The starting design was an antibody Fv, modelled against a tryptophan-rich protein from Nostoc, with both its heavy chain (HC) and its light chain (LC) on the target.

Target sequence: MTKKQKFPYLLGSKWTAQKKVDGWRHFQVVNRKNQGKWVYAEMVAACDPKVRFWINAKLLQDNSQWQAGWQTLQQIDELQQS

Starting design: VH: DVKLVESGGGLVKPGGSLKLSCAASGFTFSDSHMSWVRQTPEKRLEWVAIIWSDGSGTYYSDSVKGRFTISRDNAKNTLYLQMSSLKSEDTAMYYCTRADYDDDENLYIAYWGQGTSVTVSS VL: DIQMTQSPASLSASVGETVTITCRASGNLYSSLAWYQQKQGKSPQLLVYNANTLADGVPSRFSGSGSGTQYSLKINSLQPEDFGSYYCQHNDLTSVTFGGGTKLEIK

This is the structural model for those sequences.
């Protein structure tokens, strides 16, 4: 059975990349689109709007790559040491 | 010494246009994100627009989107706000601001100009 | 969009008292919150950024605290020059939000 992706709070959500993406860690979802059964999120770096890209929103559920919220460097380091 | 000096404010009728300028000195203007913030007669602070250091991106509040245009000239160290279709609710003191970020990638307003007054009245 | 509720709207206190101003947000700010002071007839000035970091030149009697949806600015041993208005603020890409302000009057 294949479930449709559901992300009721995706727009405006804030995320921290666990490894820098194009030099940044803090991102915000500014747009979304559905393509078939998939939901895509447009991620924009909080401090540099030139850094923007679309991802499958399912990847935001991978906590090794993305954590919800804008974490401090200390919080990122603490999670990576566990 | 960071210095931001706004000009171009004045009295204008509804539907009119104004262009605000902000002369910047005391820092590397082309390295800094810049914004406009306004203060209403009721003393509320309202964000208007932000432009990134190289001019590559802009964001506007919903209240001004489509009517205002933020721009910058890095060769002249100058920030601009072109205002069109002005309404009475646009009456405010307009501040030029410099936005900074820290190592945790959080934005804040580091410096404010002295402001220029815009009054939209019949 | 994040909405910010600042309290109290106005406050009177005597020199030497300690006062606290509170800012509540409709969503988690992740400590990305600043405080500004505006003296009568002047432009705002940065006091605190990242919830608890004092800006350069700000007296140590000012302090910021909080996390999540609730933040505070504390002024210890209030001085006559602290009269004015205080604003909290959060930045993100989809909204930039100020609190409604607190007018601090010295008795």
């Amino acid at each position: 059975m294949t479930k449709k992706q559901k992300f009721p709070y995706l727009l405006g959500s804030k995320w921290t990349a666990q490894k820098k993406v194009d030099g940044w860690r803090h991102f915000q979802v500014v747009n979304r689109k559905n393509q078939g059964k998939w939901v895509y999120a447009e991620m924009v770096a909080a401090c540099d709007p030139k850094v923007r890209f679309w991802i499958n929103a399912k990847l935001l559920q991978d906590n090794s790559q993305w954590q919800a919220g804008w974490q401090t460097l200390q919080q990122i380091d603490e999670l990576q040491q566990s | 010494d960071v210095k931001l000096v706004e000009s171009g404010g004045g009295l204008v009728k509804p539907g009119g246009s104004l262009k605000l300028s902000c002369a910047a000195s005391g820092f590397t203007f082309s390295d800094s994100h810049m914004s406009w913030v306004r203060q209403t007669p009721e003393k509320r602070l309202e964000w208007v627009a932000i432009i990134w250091s190289d001019g590559s991106g802009t964001y506007y509040s919903d209240s001004v989107k489509g009517r205002f245009t933020i721009s910058r000239d890095n060769a002249k160290n100058t920030l601009y706000l072109q205002m069109s279709s002005l309404k009475s609710e646009d009456t405010a003191m307009y501040y030029c601001t410099r936005a900074d970020y820290d190592d945790d990638e959080n934005l804040y307003i580091a410096y404010w100009g002295q402001g220029t007054s815009v009054t939209v009245s019949s | 969009d994040i909405q910010m509720t600042q309290s109290p709207a106005s406050l009177s206190a005597s020199v030497g008292e300690t006062v606290t101003i509170t800012c509540r947000a409709s969503g988690n700010l992740y400590s990305s919150l600043a405080w500004y002071q505006q003296k009568q007839g002047k432009s705002p000035q940065l006091l605190v950024y990242n919830a608890n970091t004092l800006a350069d030149g700000v007296p140590s009697r000012f302090s910021g605290s909080g996390s999540g949806t609730q933040y505070s600015l504390k002024i210890n041993s209030l001085q006559p020059e602290d009269f004015g208005s205080y604003y909290c603020q959060h930045n993100d890409l989809t909204s930039v939000t100020f609190g409604g302000g607190t007018k601090l009057e010295i008795k």

Numbering is sequential along each chain. I will mark binder residues HC or LC, so unmarked residues belong to the target. In CDR-H3, HC D104 and HC E105 hydrogen-bonded to the backbone of H26, while HC Y101 lay against W24 and C47. CDR-H1 and CDR-H2 met the loop from C47 to K50. In CDR-L3, LC D92 formed a salt bridge with K14, and LC L93 rested on Q28, V30, V44 and A46. Nobody measured binding here: every structure and outcome came from a prediction model.

The first candidate changed S to A at HC position 32 and N to M at HC position 106. Against the starting design, its predicted binding was judged far better. HC M106 settled against H26 and W70, which the asparagine had only grazed, and a flexible, nonpolar chain plausibly suited those rings. HC position 32 had no stable contact either way, though I cannot separate the two substitutions. Elsewhere, HC H33 moved its hydrogen bond from the backbone of C47 to that of A46. This became the current lead.

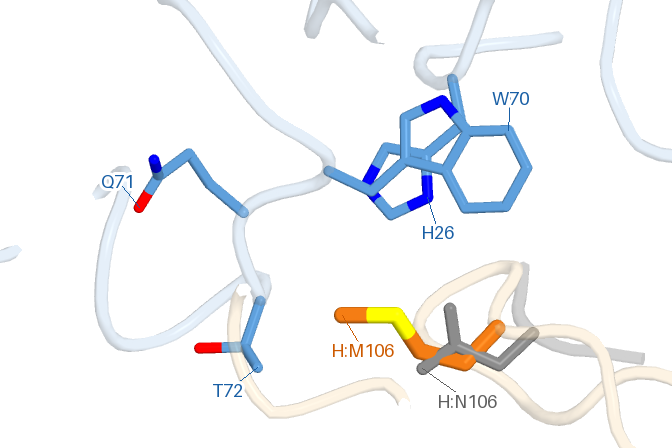
N to M at HC position 106 near H26 and W70, with the old side chain gray, the new one orange and target residues blue. In every panel, a dashed line is a polar contact in that particular model; the discussion ignores those that don't recur across predictions.

Next came D to W at HC position 54, M to Y at HC position 106 and L to H at LC position 93. The way I saw it, this was a large loss for predicted binding. No reliable pose emerged. The old side chains had touched P49, the H26 and W70 rings, and the patch around V44, respectively, and bulkier rings may not have fitted.

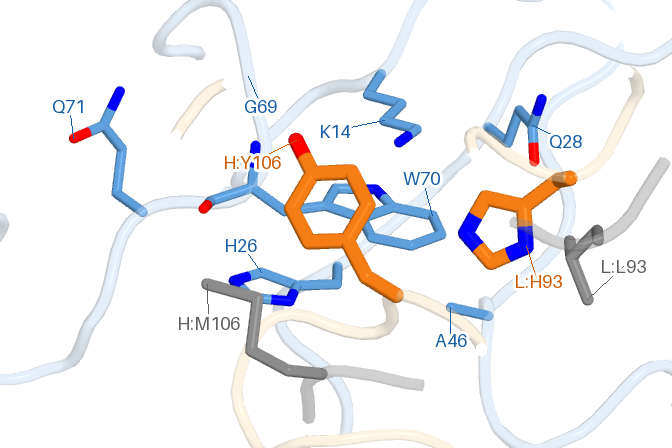
L to H at LC position 93 and M to Y at HC position 106, superimposed near H26, Q28, A46 and W70.

For H to N at LC position 90 with D to N at LC position 92, computed binding was far lower. The model could not place this binder with confidence. Both original residues had contacted K14, and the aspartate had also hydrogen-bonded to Q28. Removing a negative charge beside a lysine was one likely cost.

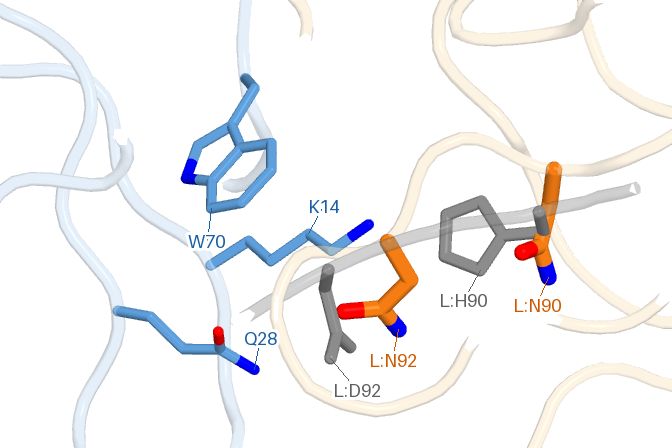
D to N at LC position 92 and H to N at LC position 90, near K14, Q28 and W70.

With L to D at HC position 107 and S to Y at LC position 31, predicted recognition of the target was far poorer. The pose was again uncertain. The serine had made no lasting contact, but the leucine had leaned on W70, where a charged group would probably pay dearly for shedding its water.

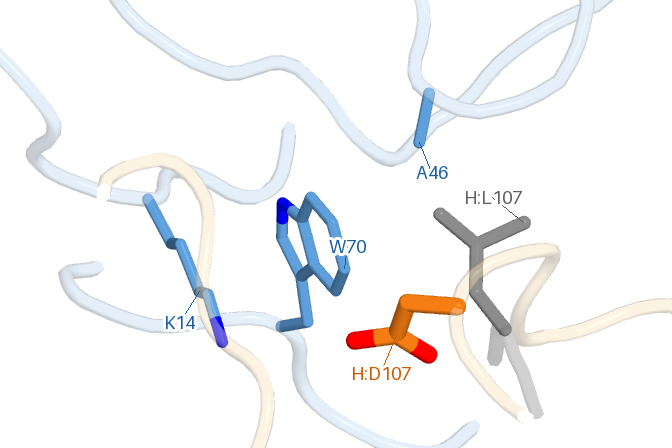
L to D at HC position 107, superimposed near K14, A46 and W70.

Then came H to Q at HC position 33 and A to R at HC position 99: predicted binding went up. The glutamine kept the histidine's hydrogen bond to the A46 backbone and its contact with P49, while HC position 99 had no steady partner before or after. The contacts did not explain the gain. Both substitutions passed into the current lead.

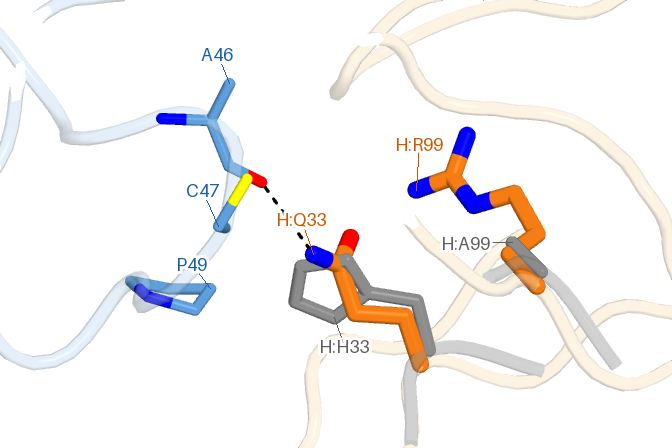
H to Q at HC position 33 and A to R at HC position 99, with A46, C47 and P49.

Changing S to T at HC position 56, L to E at LC position 29 and S to N at LC position 31 made the modelled binder stickier toward the target. The threonine preserved the serine's hydrogen bond to R52. LC E29 and LC N31 now brushed G69 and T72, respectively, which hardly accounted for the improvement. All three were carried forward.

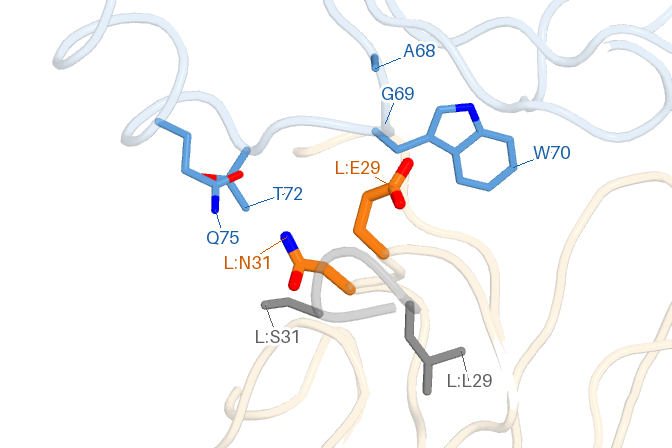
L to E at LC position 29 and S to N at LC position 31, near G69, W70 and T72.

A candidate with D to E at HC position 54 and N to S at LC position 31 was compared with the current lead, and its predicted binding was judged about equivalent. The glutamate gave up the aspartate's salt bridge with R52, HC T56 lost its bond there too, and the serine grazed K14 instead of T72. Those R52 bonds seemed dispensable. The current lead stayed.

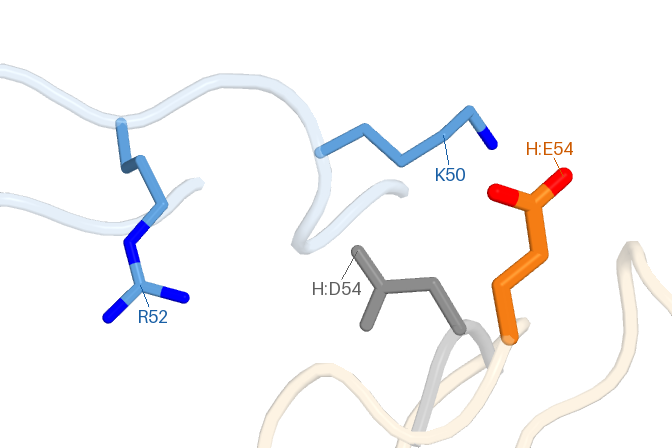
D to E at HC position 54, beside K50 and R52.

To my eye, Y to L at HC position 101 with L to F at HC position 107 was a heavy loss for modelled binding. HC L101 still touched W24 and C47, but HC F107 traded A46 and W70 for C47, and HC Q33 let go of A46 and P49. The new shapes may have unsettled neighbouring loops.

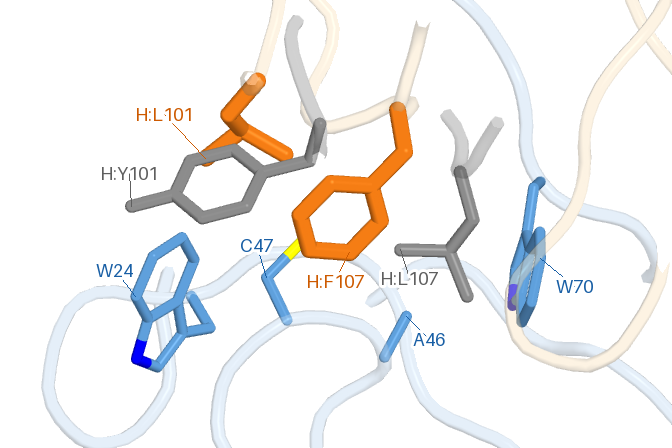
Y to L at HC position 101 and L to F at HC position 107, among W24, A46, C47 and W70.

For Y to L at HC position 101 with L to K at HC position 107, expected binding was much lower. No trustworthy pose was found. Candidates carrying either charge at HC position 107 had now fared badly, suggesting that A46 and W70 preferred a nonpolar partner.

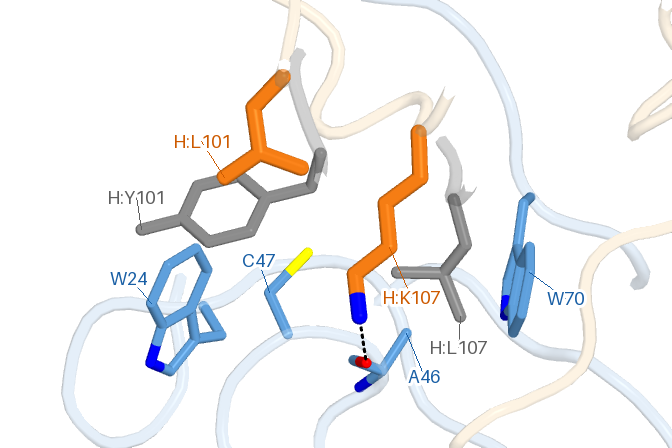
L to K at HC position 107 and Y to L at HC position 101, with W24, A46, C47 and W70.

With T to D at HC position 56 and D to W at HC position 103, predicted recognition was essentially intact. The hydrogen bond to R52 became a salt bridge, and the tryptophan only skimmed L73, as the aspartate had. Both positions appeared tolerant, and neither substitution was kept.

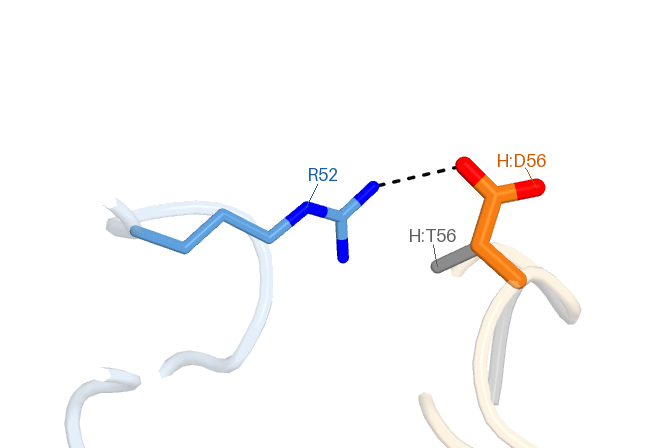
T to D at HC position 56, beside R52.

On to Y to W at HC position 101 and E to P at HC position 105: computed binding went sharply down. The tryptophan held C47 but lost W24. The proline still touched H26, but the glutamate's hydrogen bonds to R25 and H26 vanished, as did the backbone bond from HC D104. Proline has neither a backbone NH nor a polar side chain, which probably broke this pairing.

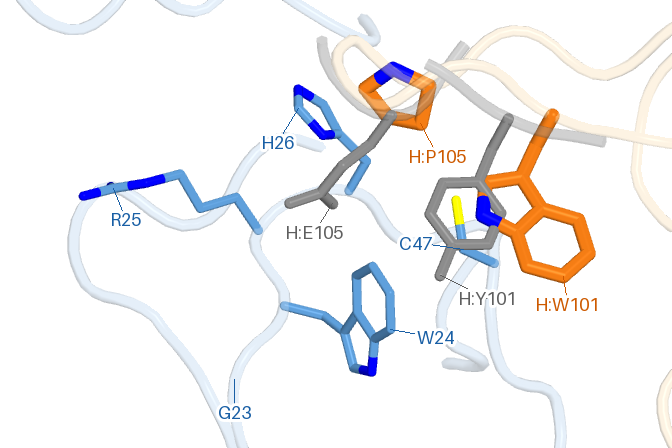
E to P at HC position 105 and Y to W at HC position 101, near W24, R25, H26 and C47.

Substituting L to D at HC position 107 and L to S at LC position 93 left the modelled binder far less sticky. The aspartate abandoned A46 and W70, the serine left Q28, V44 and A46 to graze K14, and the pose shifted. I inferred that the leucines had helped seat the binder around A46.

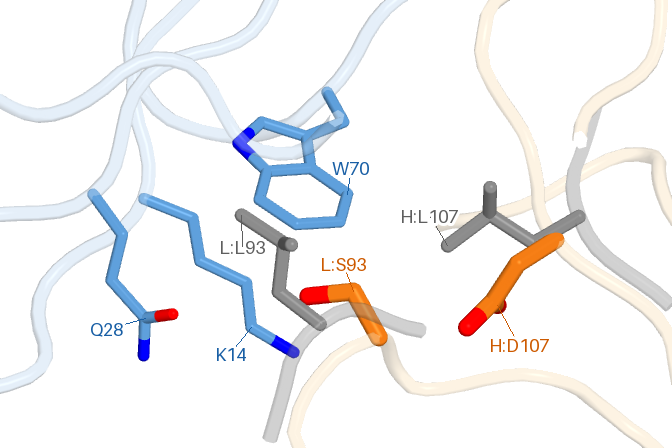
L to S at LC position 93 and L to D at HC position 107, superimposed near K14, Q28 and W70.

The candidate with Q to I at HC position 33 and L to F at LC position 93 was judged far worse in predicted binding. The phenylalanine kept the leucine's contacts and added P49. The isoleucine, whose side chain cannot hydrogen-bond, lost A46 and P49, and HC W52 came off V30 and V44. A missing bond or crowding by the ring could have been responsible.

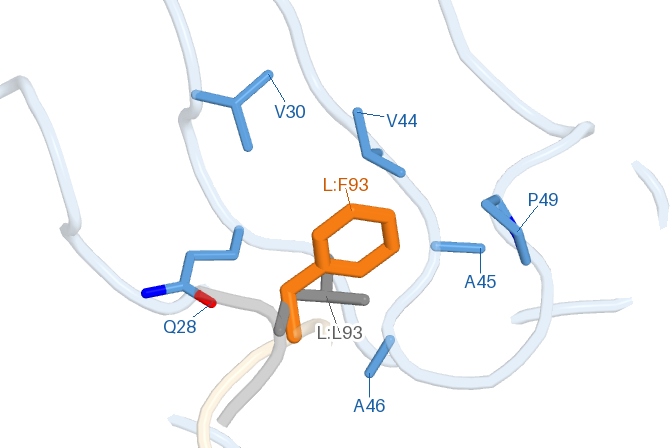
L to F at LC position 93, among Q28, V30, V44, A46 and P49.

As I read it, S to G at HC position 53 with N to S at LC position 91 was a non-event for predicted binding. The glycine dropped faint contacts with P49 and K50, and LC position 91 went on brushing W70. Little had apparently rested on either side chain, and the current lead was unchanged.

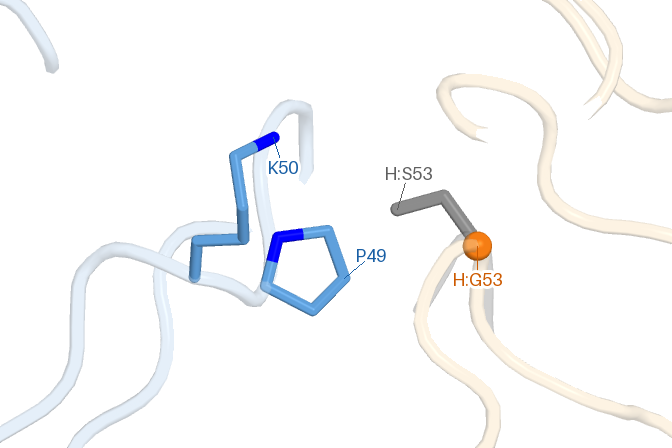
S to G at HC position 53, near P49 and K50.

For D to N at HC position 31 with L to F at HC position 107, modelled binding was lower. The asparagine lost a glancing contact with K50. The phenylalanine kept A46 and W70 this time and added C47, yet HC Q33 slipped off P49. Perhaps even a nonpolar replacement could be too large here.

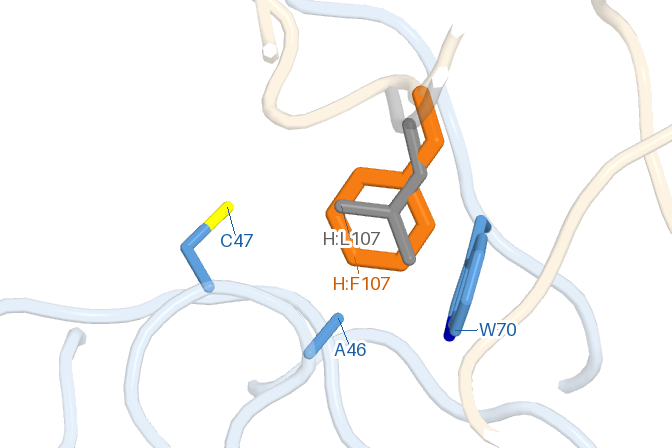
L to F at HC position 107, with A46, C47 and W70.

With Y to F at HC position 101, N to S at LC position 31 and L to H at LC position 93, computed recognition was much poorer. The phenylalanine retained W24 and C47, and the serine made no stable contact. The histidine left Q28 and V44 for H26, C47 and W70 as the pose shifted, which made it my main suspect.

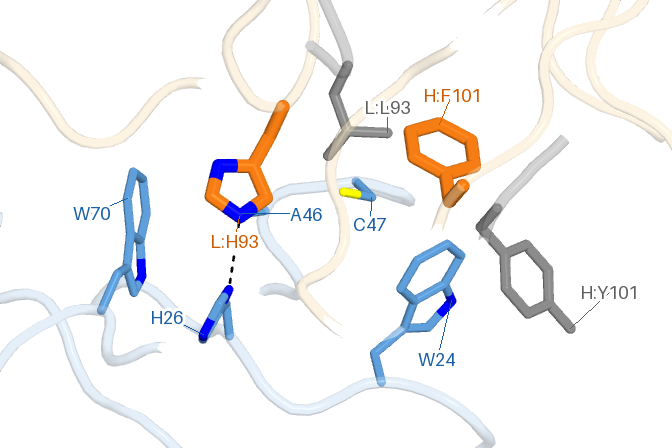
L to H at LC position 93 and Y to F at HC position 101, superimposed near W24, H26, A46, C47 and W70.

Now take N to V at LC position 31 and D to N at LC position 92: predicted binding fell steeply. The valine lost only a light touch on T72. LC N92 kept W70 but lost the salt bridge to K14 and the hydrogen bond to Q28, and the binder moved. The two side chains at LC position 92 were nearly the same size, which pointed to charge.

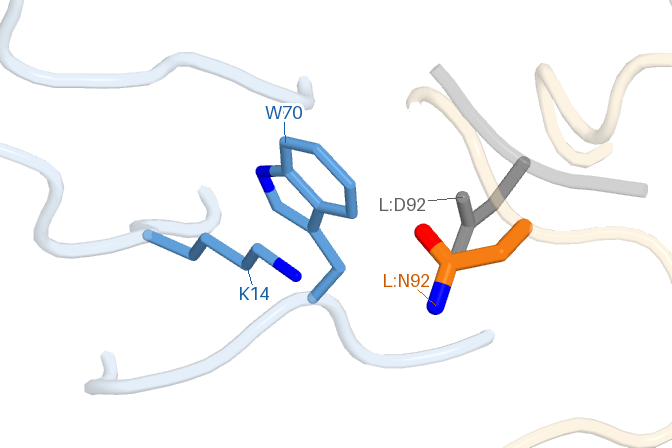
D to N at LC position 92, superimposed near K14 and W70.

Changing D to S at HC position 54 and D to G at LC position 92 rendered the binder far less sticky in the model. The serine lost the salt bridge to R52, and the glycine barely reached K14, Q28 and W70. Since the R52 bridge had been lost before at no evident cost, I suspected the glycine.

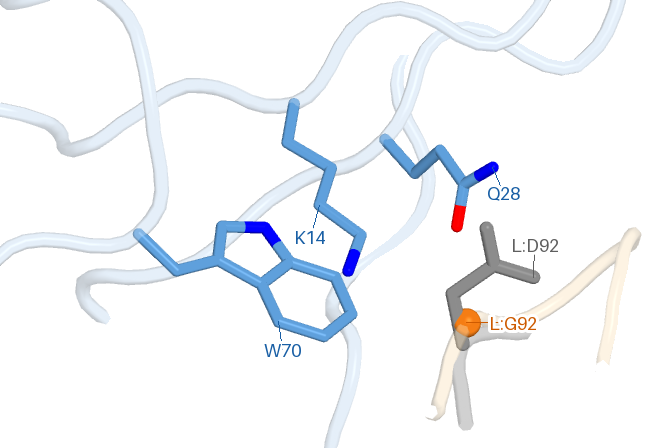
D to G at LC position 92, near K14, Q28 and W70.

The best design overall was the sixth candidate, predicted to bind far better than the start, with a confidently modelled interface. Its HC carried S to A at position 32, H to Q at 33, S to T at 56, A to R at 99 and N to M at 106. Its LC carried L to E at position 29 and S to N at 31.

Final design: VH: DVKLVESGGGLVKPGGSLKLSCAASGFTFSDAQMSWVRQTPEKRLEWVAIIWSDGTGTYYSDSVKGRFTISRDNAKNTLYLQMSSLKSEDTAMYYCTRRDYDDDEMLYIAYWGQGTSVTVSS VL: DIQMTQSPASLSASVGETVTITCRASGNEYNSLAWYQQKQGKSPQLLVYNANTLADGVPSRFSGSGSGTQYSLKINSLQPEDFGSYYCQHNDLTSVTFGGGTKLEIK

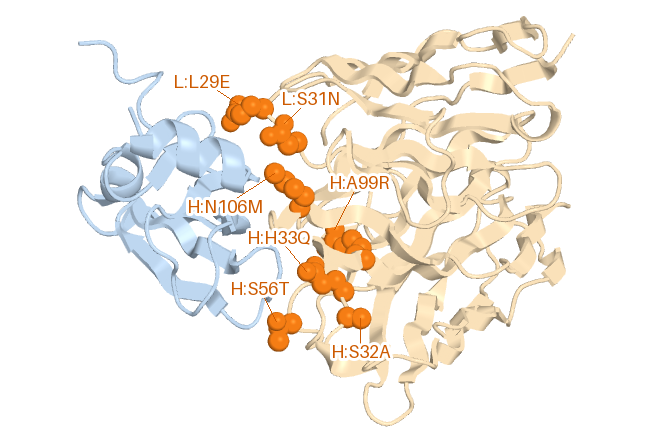
The whole final complex, with the target pale blue, the binder pale orange and side chains that differ from the start as orange spheres.

So what did this target want? Substitutions always came in groups, so each preference is an inference. The predictions favored an aspartate at LC position 92, facing K14 and Q28, and leucines at LC position 93 and HC position 107, around V44, A46 and W70. They favored methionine at HC position 106 against H26 and W70, tyrosine at HC position 101 against W24 and C47, and a hydrogen-bonding side chain at HC position 33 for the A46 backbone. HC D104 and HC E105 supplied the pairing with the backbone around H26. Toward K50 and R52, several small or acidic residues were tolerated.

The predictions argued against removing the charge at LC position 92, adding one at HC position 107, placing proline at HC position 105, or swapping either leucine for a ring or a small polar residue.